Mutations in a minibinder for a Pseudomonas chemotaxis protein

Target, a Pseudomonas chemotaxis protein or one domain of it: MTISGAALKAASASKSENSDIEDSGLPENIQSILKMIRAIKKKIAEVMAKLQAIMTNRSLSPEQARTQSMALQAEVAGLNASLTSANNSLNKALQESGASSESIVKAASLAMK

Starting binder, 83 residues: DEKVKKIVKLIIMQIKAQRKRLRDQKDSIIFAFFDSIEDDDDDEEEKEGYIEFIEEINENLDKQFKRQKKEDIKQIKELIKKQ

Predicted complex (target, then binder):
Amino acid sequence: MTISGAALKAASASKSENSDIEDSGLPENIQSILKMIRAIKKKIAEVMAKLQAIMTNRSLSPEQARTQSMALQAEVAGLNASLTSANNSLNKALQESGASSESIVKAASLAMK
Amino acid sequence: DEKVKKIVKLIIMQIKAQRKRLRDQKDSIIFAFFDSIEDDDDDEEEKEGYIEFIEEINENLDKQFKRQKKEDIKQIKELIKKQ
Repeated sequence: MTISGAALKAASASKSENSDIEDSGLPENIQSILKMIRAIKKKIAEVMAKLQAIMTNRSLSPEQARTQSMALQAEVAGLNASLTSANNSLNKALQESGASSESIVKAASLAMK
Repeated sequence: DEKVKKIVKLIIMQIKAQRKRLRDQKDSIIFAFFDSIEDDDDDEEEKEGYIEFIEEINENLDKQFKRQKKEDIKQIKELIKKQ
């Protein structure tokens, strides 16, 4: 029984978006921090998309748009603060783990995605 | 310590990349707004109200992202001093 190239490609396409972190070989605490960073960045992108929808919604008056956007701007600020905390945690975890230069570069590359 | 400096440098690069990503997304939102207002039949006074709102948001987000970048870099560097 042989596995076809199409089956291998389909299996790769079904991997979770965090499979690169899970397959990294990094310590579990560092993997957890990297996943948190991605979740925060994804949420920031989602809130920015909501802001765009408000800014281009011509059914809203400028005053209504301003009021609705203020909550989203505050949410972005809070999420950016959470990202700051996650970056501090990553820095501390990398230093405490005694990670090799290769592991440090790998963690940073994953954090940038 | 050379490893500590490497870690800090790489995390600072991540902070700068995220700041650029946020700025690019904001600029895309601003372009989408101005594209939408050019296709609108609203009178010029109503359009001016939307433009003032958009310019306020653009300025507020620029200030927020710049302040956050500075704070992020400051906090990462402070962790070196605590070691």

The site is mostly helical. Binder helix 1 runs from target I104 past N91 and N87 to M48 and M55, an acidic loop meets target R58, and helix 2 returns along target R66, A77, T84 and N88. All structures and outcomes here are computed, and none has been tested experimentally. Each mutant is compared with the parent sequence, the best design so far. Mutations always refer to the binder.

The first mutant combines I57A, L61Q and Q68S. I57 rests on target M55, L61 grazes M48, and Q68 hydrogen-bonds to T84. These mutations likely make a far looser binder than the parent sequence. No reliable binding mode emerges, possibly because the face of helix 2 loses hydrophobic bulk.

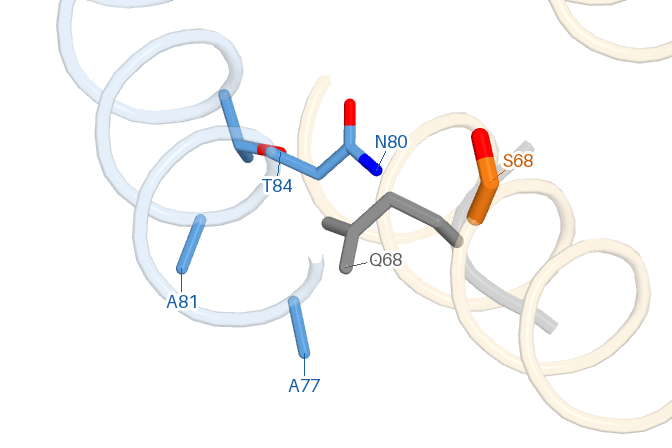
Q68S overlaid on the earlier design's pose near target N80 and T84, with the old side chain gray, the new one orange and target residues blue. Only one of the repeated predictions is pictured each time, with dashes for its possible hydrogen bonds; the discussion ignores those that don't recur across predictions.

K6L and Q68N change a lysine skimming target S101 and V105 and the glutamine bonded to T84. The complex is predicted to form more readily, and this mutant becomes the parent sequence. L6 settles against target S101, while the shorter N68 only brushes N80 and T84. Several contacts elsewhere disappear, so the interface offers no clear explanation.

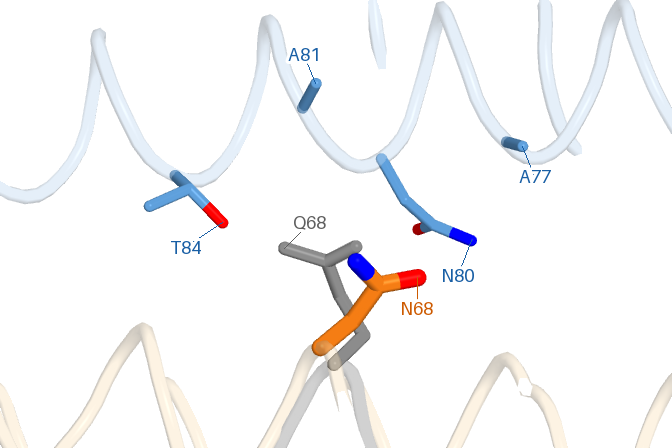
Q68N beside target N80 and T84.

Q64D and F65S alter a residue lying against target A77 and a neighbor that now lacks a stable partner. The computed verdict is a large loss. D64 still meets target A77 and S65 stays unpaired. The new charge may be costly, or the phenylalanine may support the binder's own fold.

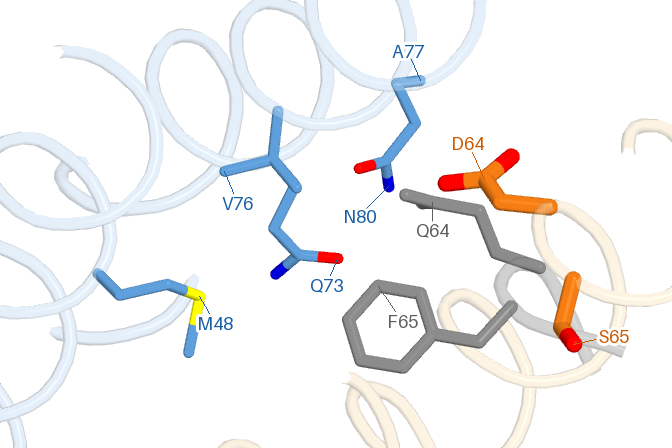
Q64D and F65S near target M48, A77 and N80.

Next come A32M, F33D and Q64T. A32 grazes target Q52 and T56, F33 covers M55, and Q64 meets A77. The mutant is classed as strongly affinity-reducing in the prediction. It has no dependable placement; putting a carboxylate against the target's nonpolar M55 is one plausible cause.

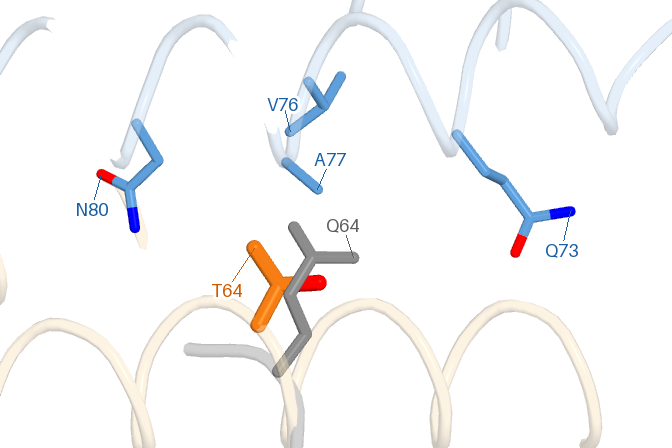
Q64T near target A77 and N80.

L22D and I54V replace a leucine with no lasting target contact and an isoleucine touching target M55. They likely loosen binding. V54 keeps its contact, and D22 comes just within reach of target I44 and N80. A charge in a partly sheltered, formerly hydrophobic spot could be the cost.

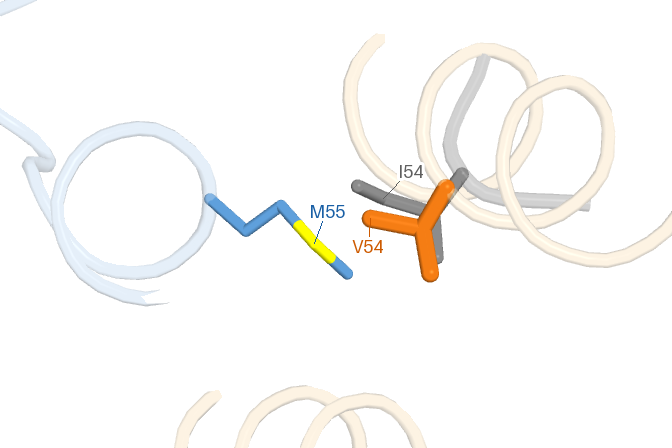
I54V beside target M55.

With I54L and Q64S, at positions contacting target M55 and A77 respectively, the complex is expected to form about as readily. L54 leaves target M55 and S64 only skims A77 and N80, suggesting that neither original contact is essential.

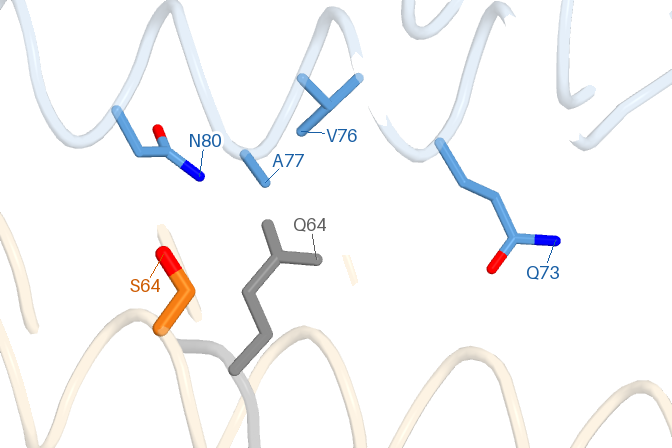
Q64S near target A77 and N80.

S36T, L61S and L79Q affect marginal positions: S36 brushes target T56, L79 brushes Q95, and L61 has no steady partner. The modelled result is a large loss, with no trustworthy pose. As with L61Q, a leucine turns polar, which may weaken packing between the binder's helices.

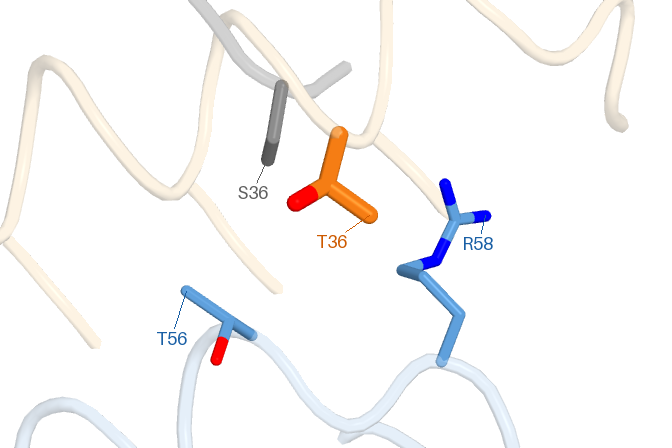
S36T near target T56 and R58.

In the mutant carrying D41G, E56M and D72Y, the old D41 is unpaired, E56 forms a salt bridge with target R66, and D72 hardly reaches T84. Its predicted class is affinity-enhancing, and it becomes the parent sequence. G41 stays unpaired, M56 lies along target R66, and Y72 covers T84 and N87, hydrogen-bonding to the latter. Binder Q18 also gains bonds to target T84 and the N80 backbone. Tyrosine's reach and polar tip plausibly suit this surface, though its share of the gain is not isolated.

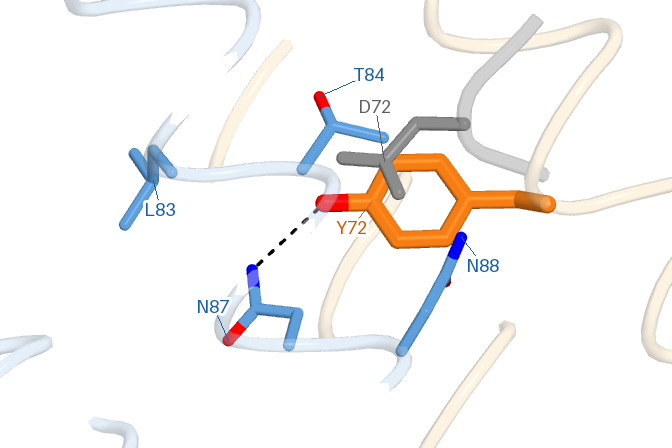
D72Y among target L83, T84, N87 and N88.

I7Y, Q14T and S28D change I7, nestled against target L94, Q95 and I104; Q14, bonded to N91; and S28, bonded to Q52. The result is likely a much looser binder. Y7 keeps its neighbors and adds backbone bonds, but T14 and D28 lose their hydrogen bonds and binder R21 leaves target K41 and I44. Helix 1 may sit less well overall.

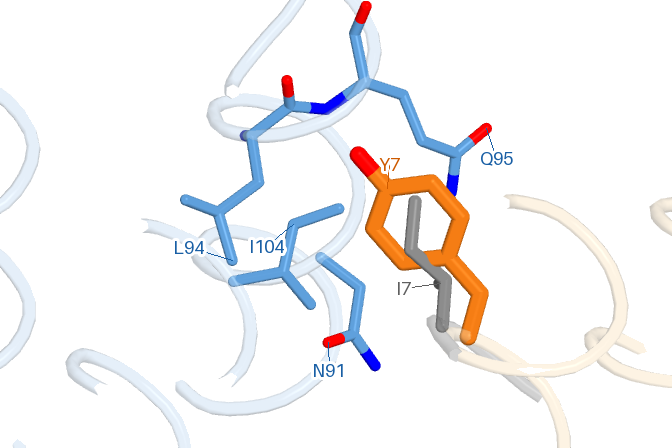
I7Y among target L94, Q95 and I104.

Q18M, Y50F and M56L follow. Q18 bonds to target N80 and T84, Y50 spans M55, S61, P62 and A65 while bonding to the L60 backbone, and M56 touches R66. The complex is predicted to form far less readily. M18 merely grazes target T84, F50 retains only M55, and L56 loses R66. Weakening these separate anchors together probably accounts for it.

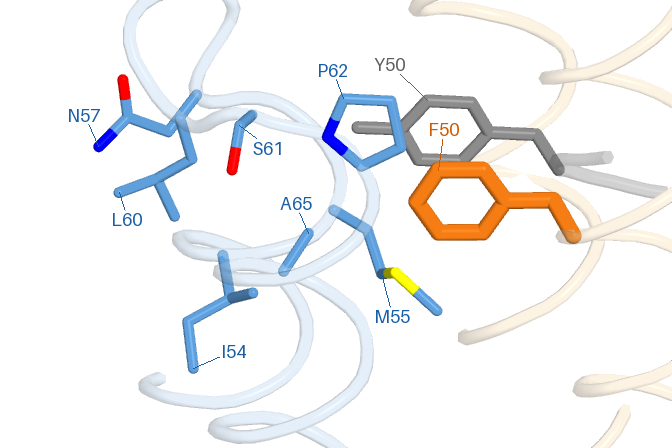
Y50F near target M55, L60 and P62.

I7M, Q14F and L61F replace the isoleucine against target L94, Q95 and I104, the glutamine bonded to N91, and a leucine skirting V76 and N80. The computed verdict is neutral. M7 keeps target Q95 and I104, and F14 reaches A111 and M112, perhaps trading a hydrogen bond for nonpolar contact. F61 has no steady partner but, unlike the earlier replacements there, remains hydrophobic.

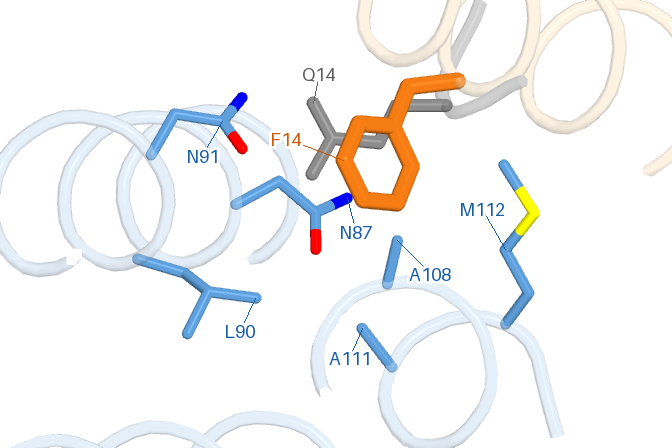
Q14F near target N87, A111 and M112.

E38Y and Q64N involve a loop residue grazing target R58 and a glutamine that touches A77 and now bonds to N80. The mutant is classed as affinity-neutral by prediction. Y38 finds no partner, while N64 preserves both contacts, so the shorter amide seems sufficient.

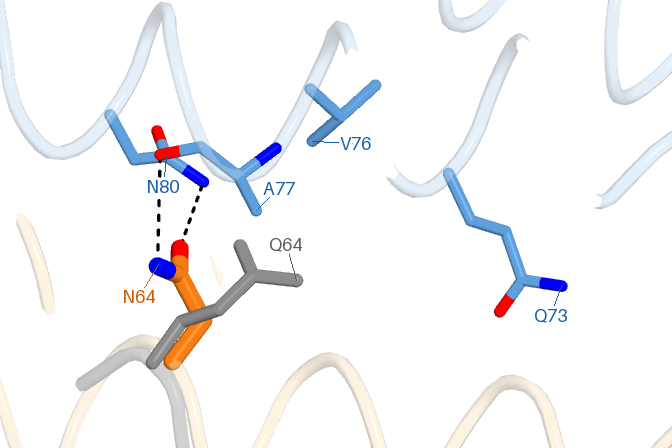
Q64N beside target A77 and N80.

R21E and N60G remove an arginine touching target I44 and the like-charged K41, and an asparagine bonded to Q73. Binding is likely neither tighter nor looser. E21 forms no stable salt bridge with target K41, and G60 scarcely meets Q73. Any relief of repulsion may be offset by lost contact.

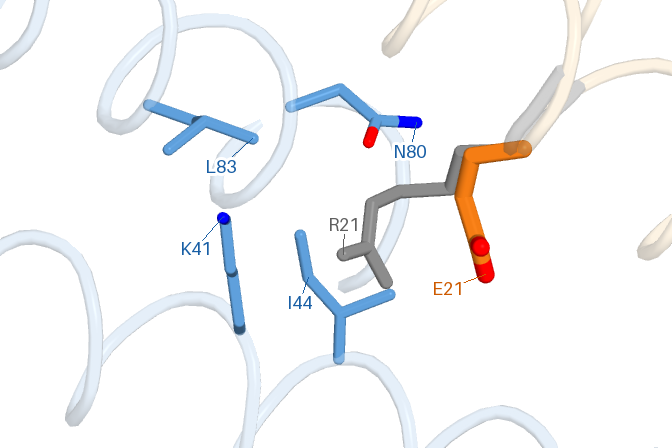
R21E near target K41 and I44.

L6G is paired with Y50F; L6 lies on target S101 and V105, and Y50 bonds to the L60 backbone. The modelled complex forms about as readily. G6 just grazes target I104, and F50 keeps S61, P62 and A65. The hydroxyl thus looks dispensable, pointing toward Q18M or M56L, or the combination, for the earlier large loss.

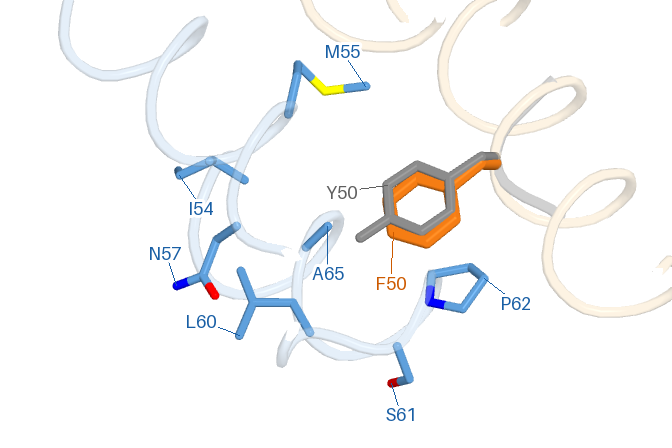
Y50F near target L60, S61, P62 and A65.

S28W and Q75D change the serine bonded to target Q52 and a glutamine bonded to N88 and N91. The predicted verdict is a loss. W28 touches target M48 and Q52 without the hydrogen bond, and D75 holds only N88. Binder I29 and S36 lose target M55 and T56, so the bulky ring may push helix 1 away.

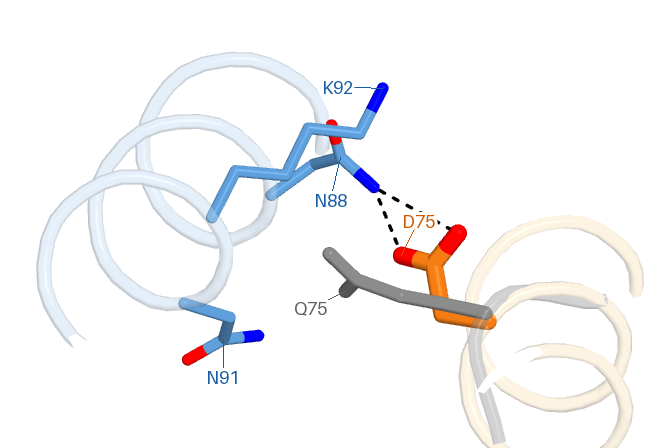
Q75D near target N88, N91 and K92.

In the K3F and F53Y mutant, the original K3 bonds to the target's A99 backbone, and F53 sits among M55, A65, R66 and S69. The computed classification is affinity-reducing. F3 rests on target Q95 and I104, and Y53 bonds to S69. That new bond may not repay the loss of the lysine's bond and of binder D42's salt bridge to target R58.

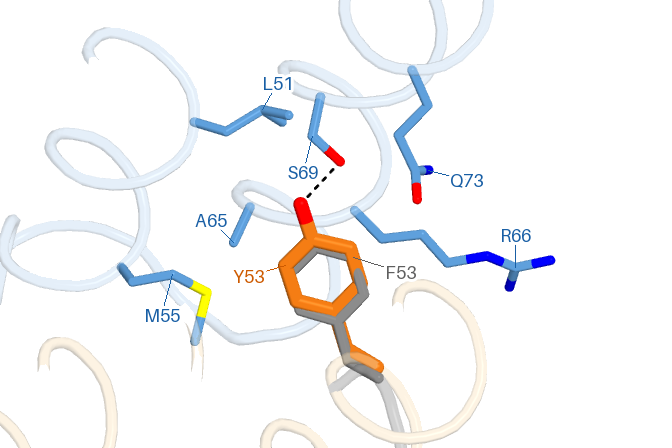
F53Y among target M55, A65, R66 and S69.

Q25L and E38Y, at positions touching target M48 and grazing R58, likely leave binding about as tight. L25 still meets target M48 and Y38 is again unpaired. Extra hydrophobicity seems to add little here.

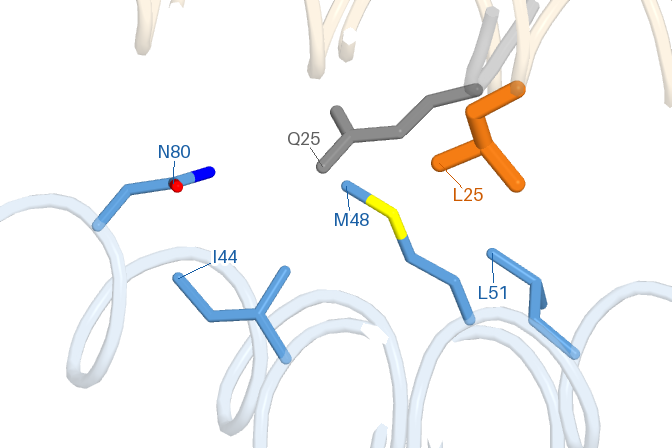
Q25L beside target M48.

I37Q, Q64Y and Q75T replace residues brushing target R58, bonded to N80, and bonded to N88 and N91, respectively. The complex is expected to form about as readily. Q37 is unpaired, Y64 keeps target A77, and T75 bonds to N88 and touches K92. The bonds these positions made to target N80 and N91 appear replaceable.

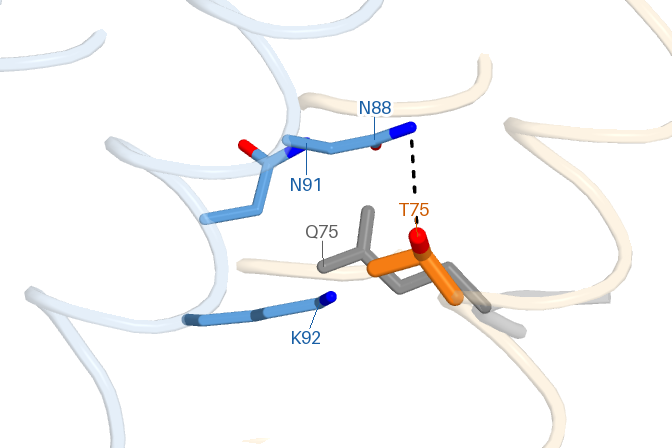
Q75T near target N88 and K92.

D40G and F53L change a loop aspartate now without a stable partner and the ring among target M55, A65, R66 and S69. The predicted verdict is a gain, and both mutations are kept. G40 stays unpaired, L53 retains all those neighbors but target S69, and binder I57 gains Q73. A smaller side chain may seat helix 2 better, or glycine may ease the turn.

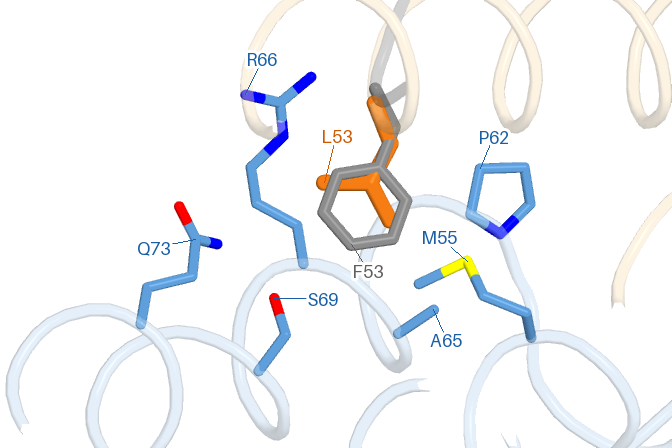
F53L among target M55, A65 and R66.

This mutant is the overall best, predicted to bind far better than the start. It carries K6L, D40G, D41G, F53L, E56M, Q68N and D72Y.

Final binder: DEKVKLIVKLIIMQIKAQRKRLRDQKDSIIFAFFDSIEDGGDDEEEKEGYIELIEMINENLDKQFKRNKKEYIKQIKELIKKQ

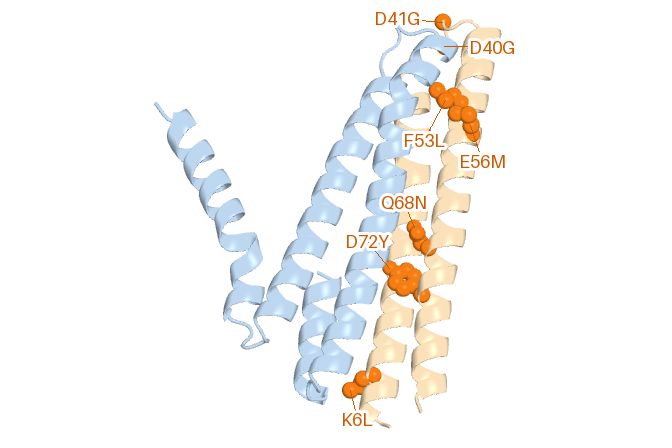
The final complex, target pale blue and binder pale orange, with side chains that differ from the start as orange spheres.

The predictions favor nonpolar side chains around target M55, A65 and R66, supplied by binder I29, Y50, L53 and M56, and near target I104 and A108, supplied by binder I7 and L10. The polar stretch from target N80 to N91 suits neutral hydrogen-bonding groups: binder Q14, Q18, Y72 and Q75, although position 14 also accepts phenylalanine and 75 threonine. Small binder S28 suits target Q52, glycines suit loop positions 40 and 41, and position 64 tolerates serine, asparagine or tyrosine.

The predictions disfavor mutants that make binder positions 22, 33, 61 or 65 polar, enlarge or charge position 28, or strip the amide from Q18. Since mutations always came in groups, these preferences for individual positions remain inferences.